A phenylalanine on one helix of MntR, a transcriptional regulator from Spirochaetota, lies amid the site addressed here by the three strands of a 64-residue minibinder. All structures and outcomes below are computed predictions, untested by experiment.

Target sequence: MQRSGEDYLEAVLALSEEHEKVRTTDVALRLGVSKPSVTRAMRNLSDGGYIEQEAYGDIKLTEKGRIKAAQIYFRHKTITTFLHEILGVDPEVAEADACLIEHDISNETMEKLAIFMRKLEEQG

Starting binder: DPLEVTEAEYERAVREFRRRYGRRIEDAVVGFFPDDNDPDYYFAGYIWRGPDGRTRIDVVRVRR

A model of the two together, with the target as the first chain:
């Protein structure tokens, strides 16, 4: 599976909440990748209908892109939160492990994990 | 296996979140994924920051 496309889309979502305009340089800086790599990824995402690029290089999520980015973020954040806040895994390790786990875990497991975490929070 | 939901399905999930937690849509991230065991259903997952600064998570099973 192509993780890089999902990482780029999630980065665009995060940047769009922080900035009025998201540009290639913002994405490159956030992900620690080259501007040519970002340009290629944005072309692929645009071809898939997830983003649009305006004349001055501004990147905007489409409605499809926003929905998809939120789905990816939910899986990632849920796993990271479980590993760090519940199991006590170091934040950097939890983040790296969540990146590895999120692509292989089933939707049924994600649902059960989220429900379990909600119930723990209710009990304190 | 990301789920492609309609805008109507998305909006319904956001309304349900707001009903349960009294939040504006911008305060929560809403993600969707299929119920692989029953195509008539999907899961709506919600992430938001609680008043104590902790990440809060919920999920509901919703009929399509």
């Amino acid at each position: 599976m192509q993780r890089s496309g999902e990482d780029y889309l999630e980065a665009v979502l995060a940047l769009s909440e922080e900035h009025e305009k998201v540009r290639t340089t913002d994405v490159a800086l956030r992900l620690g990748v080259s501007k040519p790599s970002v340009t290629r990824a944005m072309r692929n995402l645009s071809d898939g209908g997830y983003i649009e690029q305006e004349a001055y290089g501004d990147i905007k999520l489409t409605e499809k892109g926003r929905i998809k980015a939120a789905q990816i973020y939910f899986r990632h954040k849920t796993i990271t939160t479980f590993l760090h806040e519940i199991l006590g895994v170091d934040p950097e390790v939890a983040e790296a492990d969540a990146c590895l786990i999120e692509h292989d875990i089933s939707n049924e497991t994600m649902e059960k994990l989220a429900i379990f975490m909600r119930k723990l929070e209710e009990q304190g | 296996d990301p789920l492609e939901v309609t805008e109507a399905e998305y909006e319904r999930a956001v309304r349900e979140f707001r009903r349960r937690y009294g939040r504006r849509i911008e305060d929560a991230v809403v993600g969707f994924f299929p119920d692989d065991n029953d195509p008539d259903y999907y899961f709506a997952g919600y992430i938001w920051r609680g008043p104590d600064g902790r990440t809060r998570i919920d999920v509901v099973r919703v009929r399509r």

That phenylalanine is target Phe74, initially touched by binder Phe33, Ile47 and Ile57. Every mutation is made in the binder and judged against the working design, the best version so far.

## Trial 1: Ile47

Is the Ile47→Pro variant predicted to gain or lose affinity?

Prediction: It loses a great deal. In strand 2, Ile47 rests against target Tyr73, Phe74 and Lys77; with proline, no reliable binding arrangement emerges. Proline lacks a backbone amide hydrogen, so it probably disrupts the strand as well as this packing.

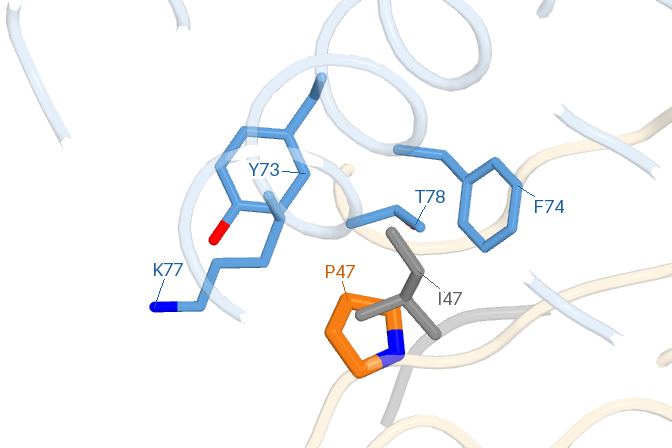
Ile47→Pro near target Tyr73, Phe74 and Lys77, with the old side chain gray, the new one orange and target residues blue. Dashes in these pictures mark polar contacts in a single prediction; the discussion ignores those that don't recur across predictions.

## Trial 2: Phe32

What's the computed binding verdict on Phe32→Pro?

Prediction: Unfavorable, with weaker binding. Phe32, in strand 1, only grazes target Gln71, yet the proline variant cannot be placed with confidence. The likely cause is a distorted backbone.

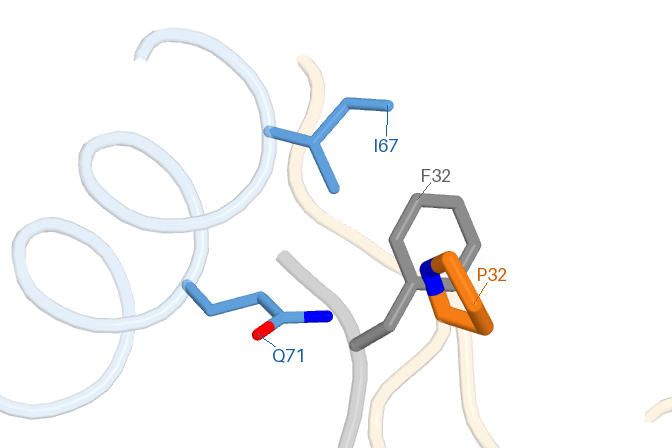
Phe32→Pro beside target Ile67 and Gln71.

## Trial 3: Val5

Is Val5→Met expected to raise binding?

Prediction: No, binding is flat. This loop valine has no lasting target contact, whereas methionine reaches target Ile67. The added contact apparently counts for little, and Val5 stays.

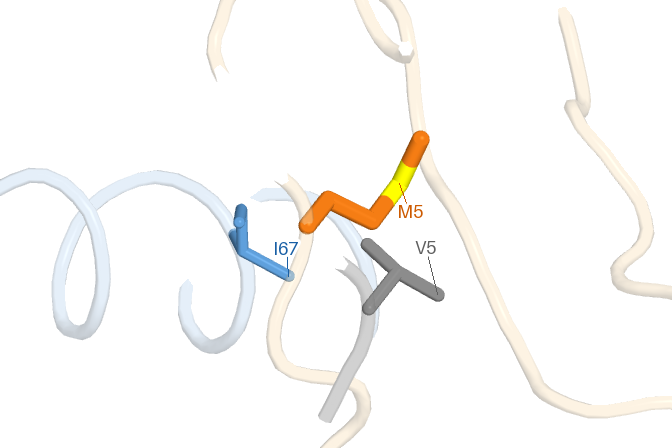
Val5→Met beside target Ile67.

## Trial 4: Gly31

Does Gly31→Ala strengthen the binder's modelled hold on the target?

Prediction: Yes, it strengthens binding. Gly31, in strand 1, scarcely meets target Ala70 and Gln71, while alanine nestles against target Ala70 and Phe74. Its methyl group plausibly fills a small hydrophobic gap. Ala31 joins the working design.

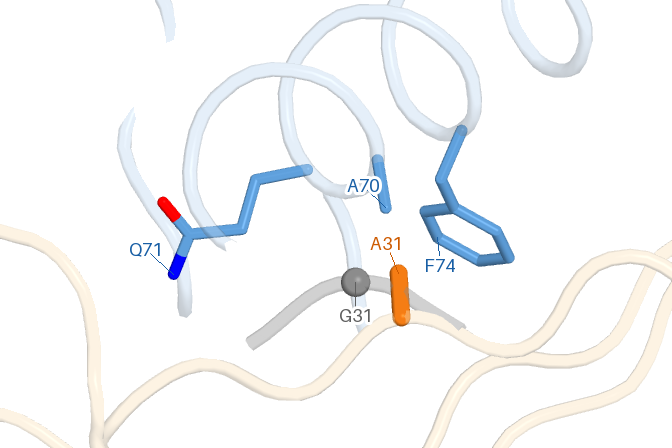
Gly31→Ala with target Ala70, Gln71 and Phe74.

## Trial 5: Pro2

Assume Pro2→Val is introduced. Is binding predicted to drop?

Prediction: No, it stays about level. Either loop residue lies against target Lys64, Ile67 and Lys68, suggesting that one small nonpolar side chain serves as well as the other. Pro2 remains.

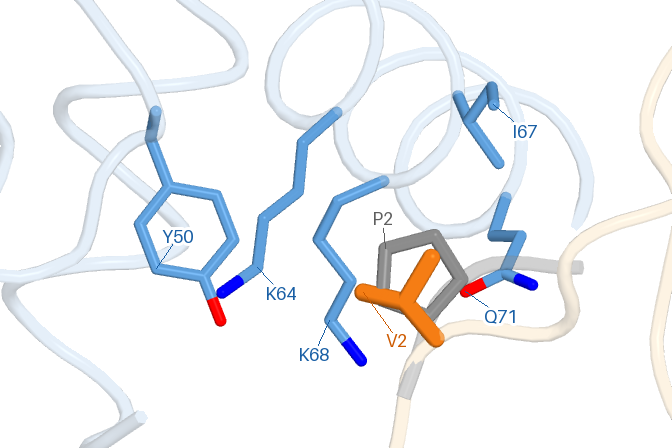
Pro2→Val near target Lys64, Ile67 and Lys68.

## Trial 6: Ile47

Is Ile47→Arg predicted to improve on the working design?

Prediction: No, it is a large step backward. Isoleucine's fit against target Tyr73, Phe74 and Lys77 gives way to an uncertain binding mode. A long, positive side chain probably suits neither the hydrophobic patch nor the nearby lysine.

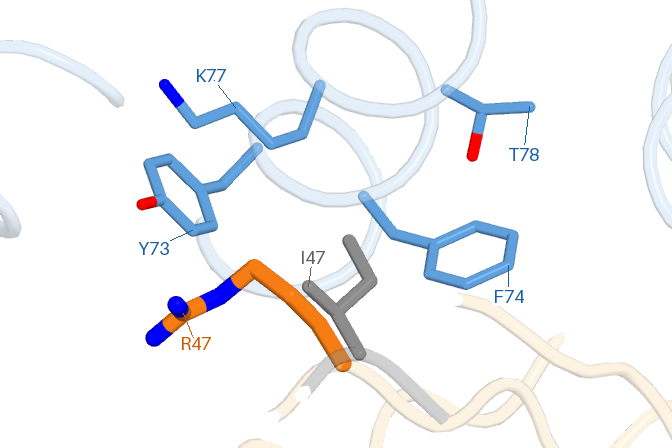
Ile47→Arg with target Tyr73, Phe74 and Lys77.

## Trial 7: Phe43

Does the Phe43→Trp variant gain or lose predicted affinity?

Prediction: It gains affinity. Phe43, in strand 2, leans on target Glu111. Tryptophan keeps that contact, adds a hydrogen bond to it and reaches target Ile115, although binder Val59 loses touch with Glu111. The larger ring and its NH donor likely explain the gain, and Trp43 is kept.

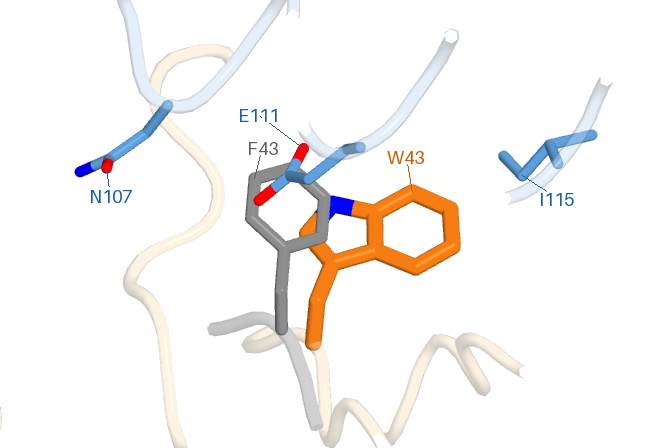
Phe43→Trp with target Asn107, Glu111 and Ile115.

## Trial 8: Phe33

What's the modelled binding verdict on Phe33→Tyr?

Prediction: Unfavorable, as binding weakens. Phe33, in strand 1, contacts target Gln71 and Phe74. Tyrosine retains both, touches target Asn107 and hydrogen-bonds to the Gln71 backbone. These extra contacts do not explain the loss.

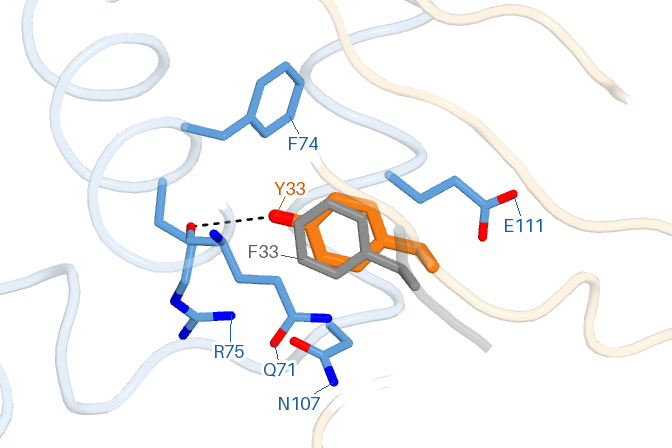
Phe33→Tyr among target Gln71, Phe74 and Asn107.

## Trial 9: Gly45

Does Gly45→Trp raise predicted binding?

Prediction: It doesn't; it lowers it sharply. Gly45, in strand 2, just brushes target Phe74, and tryptophan leaves no dependable model of the complex. There is probably no room for so bulky a ring.

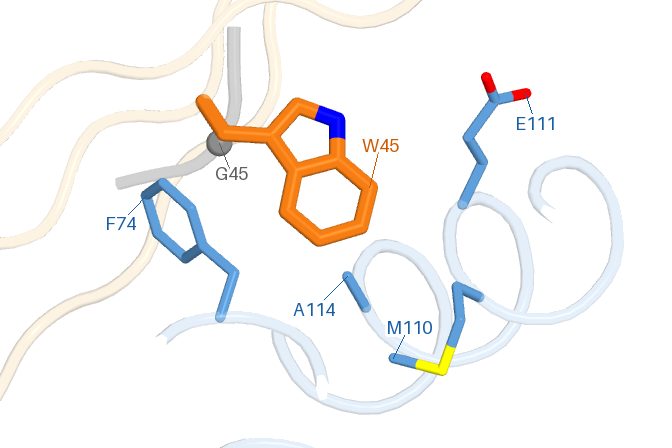
Gly45→Trp with target Phe74, Met110, Glu111 and Ala114.

## Trial 10: Arg56

Is Arg56→Ile expected to tighten the binder's grip?

Prediction: Yes, binding strengthens. In strand 3, Arg56 forms a salt bridge with target Glu121, whereas isoleucine merely skims target Arg118. Binder Asp58 also loses its bridge to Arg118, and binder Thr55 its contact with target Lys77. The contacts cannot account for the gain, though isoleucine's preference for strands might. Ile56 is carried forward.

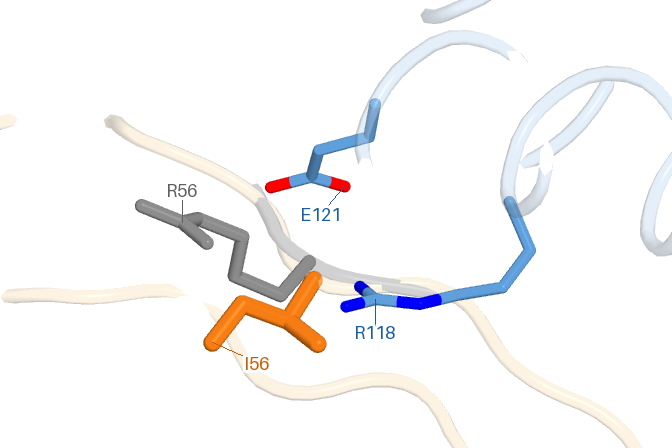
Arg56→Ile beside target Arg118 and Glu121.

## Trial 11: Asp58

Suppose Asp58→Glu is introduced. Is binding predicted to drop?

Prediction: Yes, steeply. Asp58, in strand 3, lies against target Arg118, and the longer glutamate adds a salt bridge to that contact. This seemingly favorable pairing leaves the drop unexplained.

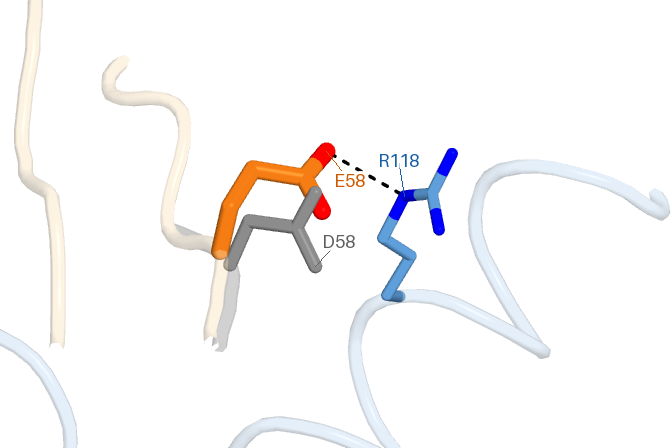
Asp58→Glu beside target Arg118.

## Trial 12: Ile57

Is Ile57→Leu a predicted improvement on the working design?

Prediction: No, a step backward. Ile57, in strand 3, meets target Phe74, Thr78 and Thr81. Leucine keeps Thr78 but trades the others for target Ala114 and Met117. The two side chains are the same size, so branching probably matters.

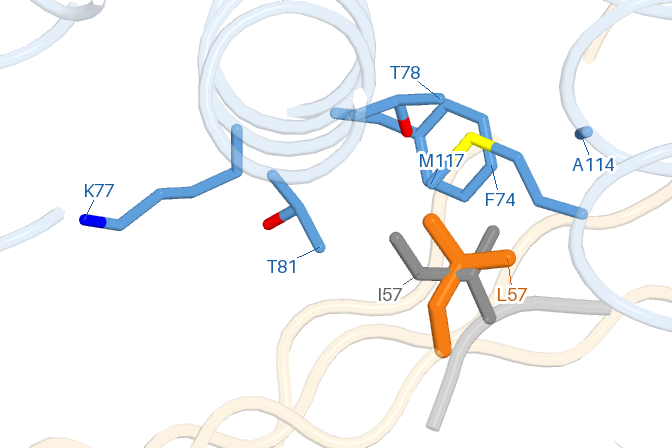
Ile57→Leu among target Phe74, Thr78, Thr81, Ala114 and Met117.

## Trial 13: Phe32 and Arg61

Does Phe32→Val + Arg61→Ile gain or lose computed affinity?

Prediction: It gains affinity. Position 32 keeps a backbone hydrogen bond to target Gln71, and position 61, in strand 3, still hardly reaches target Glu111. Binder Val29 moves from target Ala70 to Phe74, binder Glu7 meets the like-charged target Glu63, and binder Pro2 leaves target Lys64 and Ile67. Both new residues favor strands and may steady the sheet, but neither can be credited alone. Both are kept.

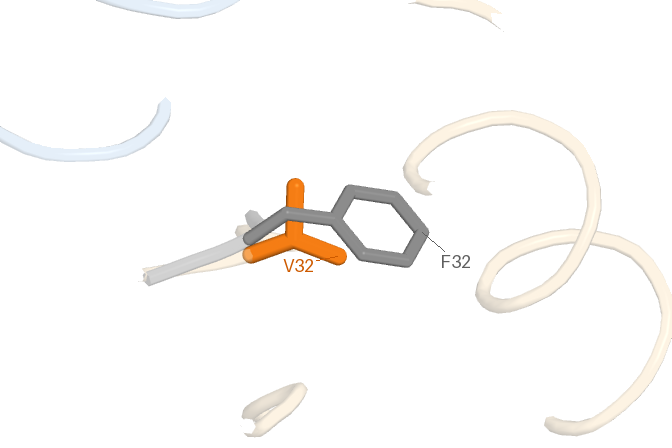
Phe32→Val, with no target residue near enough to draw.

## Trial 14: Asp36

What's the expected binding verdict on Asp36→Ser?

Prediction: Unfavorable, with weaker binding. From its loop, Asp36 hydrogen-bonds to the backbone of target Asn107 and Glu108 and to the Asn107 side chain. Serine makes only glancing contact, probably being too short to replace the carboxylate at the start of this target helix.

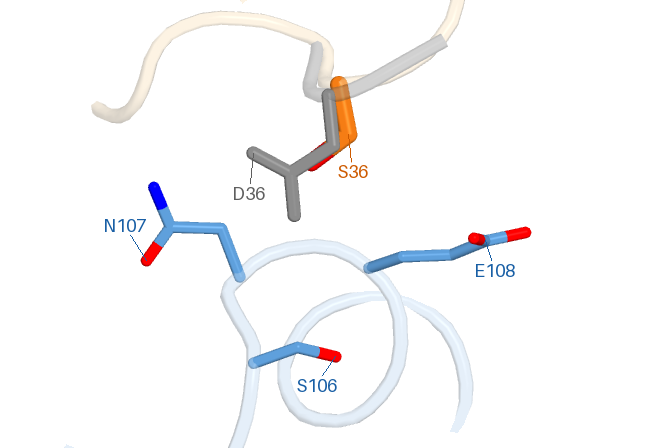
Asp36→Ser near target Ser106, Asn107 and Glu108.

## Trial 15: Ala31 and Ile61

Does Ala31→Leu + Ile61→Val raise modelled binding?

Prediction: It doesn't; it lowers it greatly. Leu31 keeps target Ala70 and Phe74 but exchanges Gln71 for Tyr73, while Val61 settles onto target Glu111. The binder shifts, pulling its Val29 off Tyr73 and bringing its Arg20 near the like-charged target Arg118. Leucine may overfill alanine's niche, although the two mutations are not tested separately.

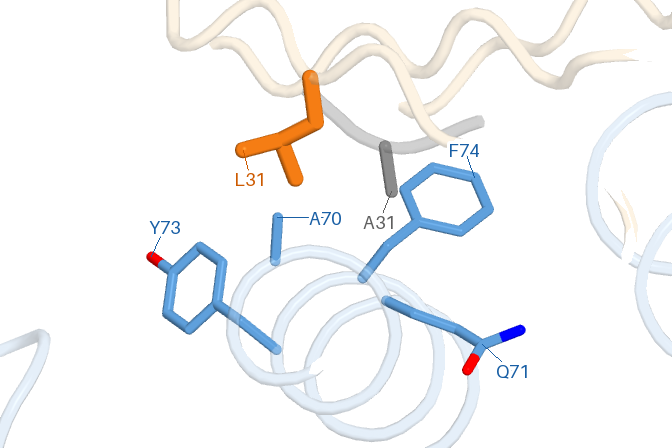
Ala31→Leu with target Ala70, Gln71, Tyr73 and Phe74.

## Trial 16: Glu7 and Arg49

Does Glu7→Val + Arg49→Gln strengthen the predicted hold?

Prediction: No, binding stays roughly where it is. In helix 1, Val7 removes a negative charge beside target Glu63 and adds contact with target Ile67. In strand 2, Gln49 replaces a salt bridge to target Glu85 with hydrogen bonds to it and target Lys77. The effects may cancel or simply be small; neither mutation is kept.

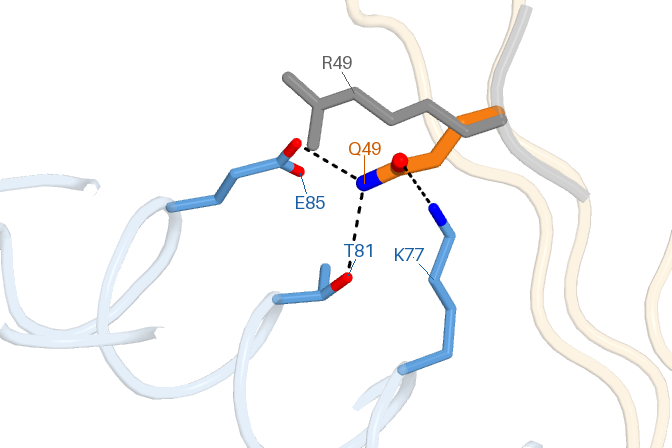
Arg49→Gln near target Lys77, Thr81 and Glu85.

## Trial 17: Trp43

Assume Trp43→Ile is introduced. Is binding predicted to drop?

Prediction: Yes, it drops. Trp43 now spans target Phe74, Met110 and Glu111, while isoleucine reaches only Glu111. Among other rearrangements, binder Val29 slips off Phe74 and binder Ile47 off target Thr78. A broad ring seems to cover this surface better.

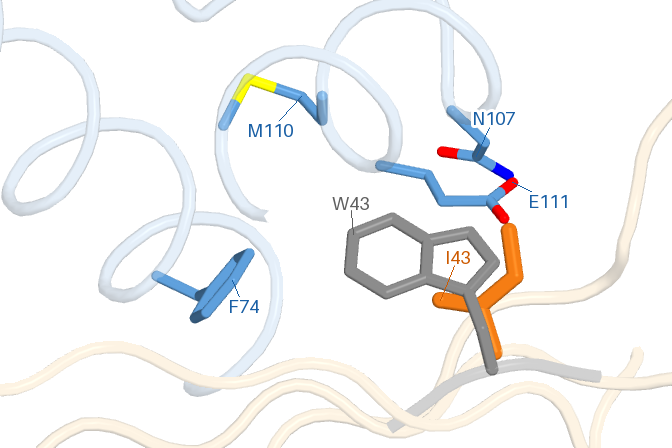
Trp43→Ile with target Phe74, Met110 and Glu111.

## Trial 18: Arg49 and Thr55

Is Arg49→Glu + Thr55→Ser predicted to improve on the working design?

Prediction: No, it is roughly equal. Reversing the charge at position 49 moves its salt bridge from target Glu85 to target Lys77. In strand 3, Ser55 loses threonine's contact with target Thr81, keeps a hydrogen bond to Glu85 and adds another involving the backbone. These exchanges may balance, and neither is adopted.

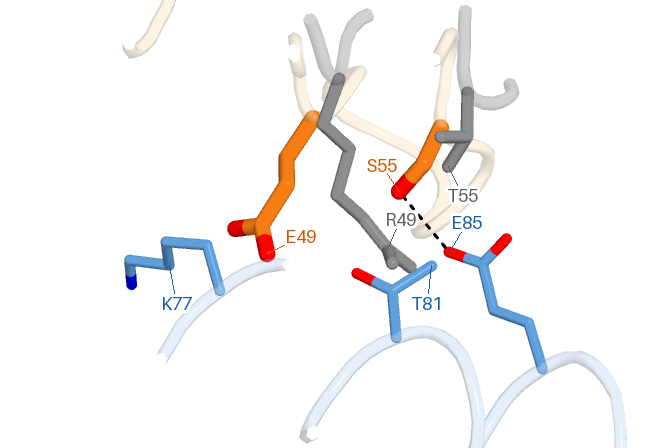
Arg49→Glu + Thr55→Ser near target Lys77, Thr81 and Glu85.

## The resulting design

The best design carries Gly31→Ala + Phe32→Val + Phe43→Trp + Arg56→Ile + Arg61→Ile. It is predicted to be far better than the start, with a confidently modelled interface.

Final binder: DPLEVTEAEYERAVREFRRRYGRRIEDAVVAVFPDDNDPDYYWAGYIWRGPDGRTIIDVVIVRR

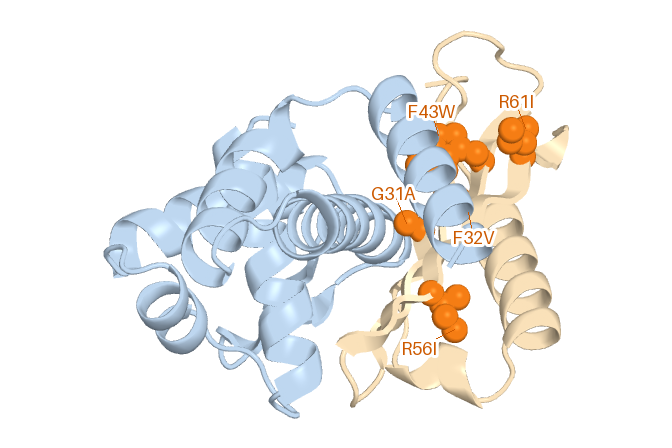
The final complex, with the target pale blue, the binder pale orange and side chains that differ from the start as orange spheres.

## What MntR wants from a binder

The predictions favor a hydrophobic sheet face fitted around target Phe74 and the neighboring helix. On the binder, that means a small alanine at 31, phenylalanine rather than tyrosine at 33, a broad tryptophan at 43, and isoleucine at 47 and 57. At the polar edges, they favor binder Asp36 against target Asn107 and Glu108, and aspartate over glutamate at 58, facing target Arg118. Strand-forming side chains appear to suit binder position 56 and, as a pair, 32 and 61. Positions 2, 5, 7, 49 and 55 tolerate the changes tried.

The predictions argue against proline in the binder's strands, arginine at 47, and bulk at 45 and possibly 31. They also caution against judging a mutation by an added hydrogen bond or salt bridge alone.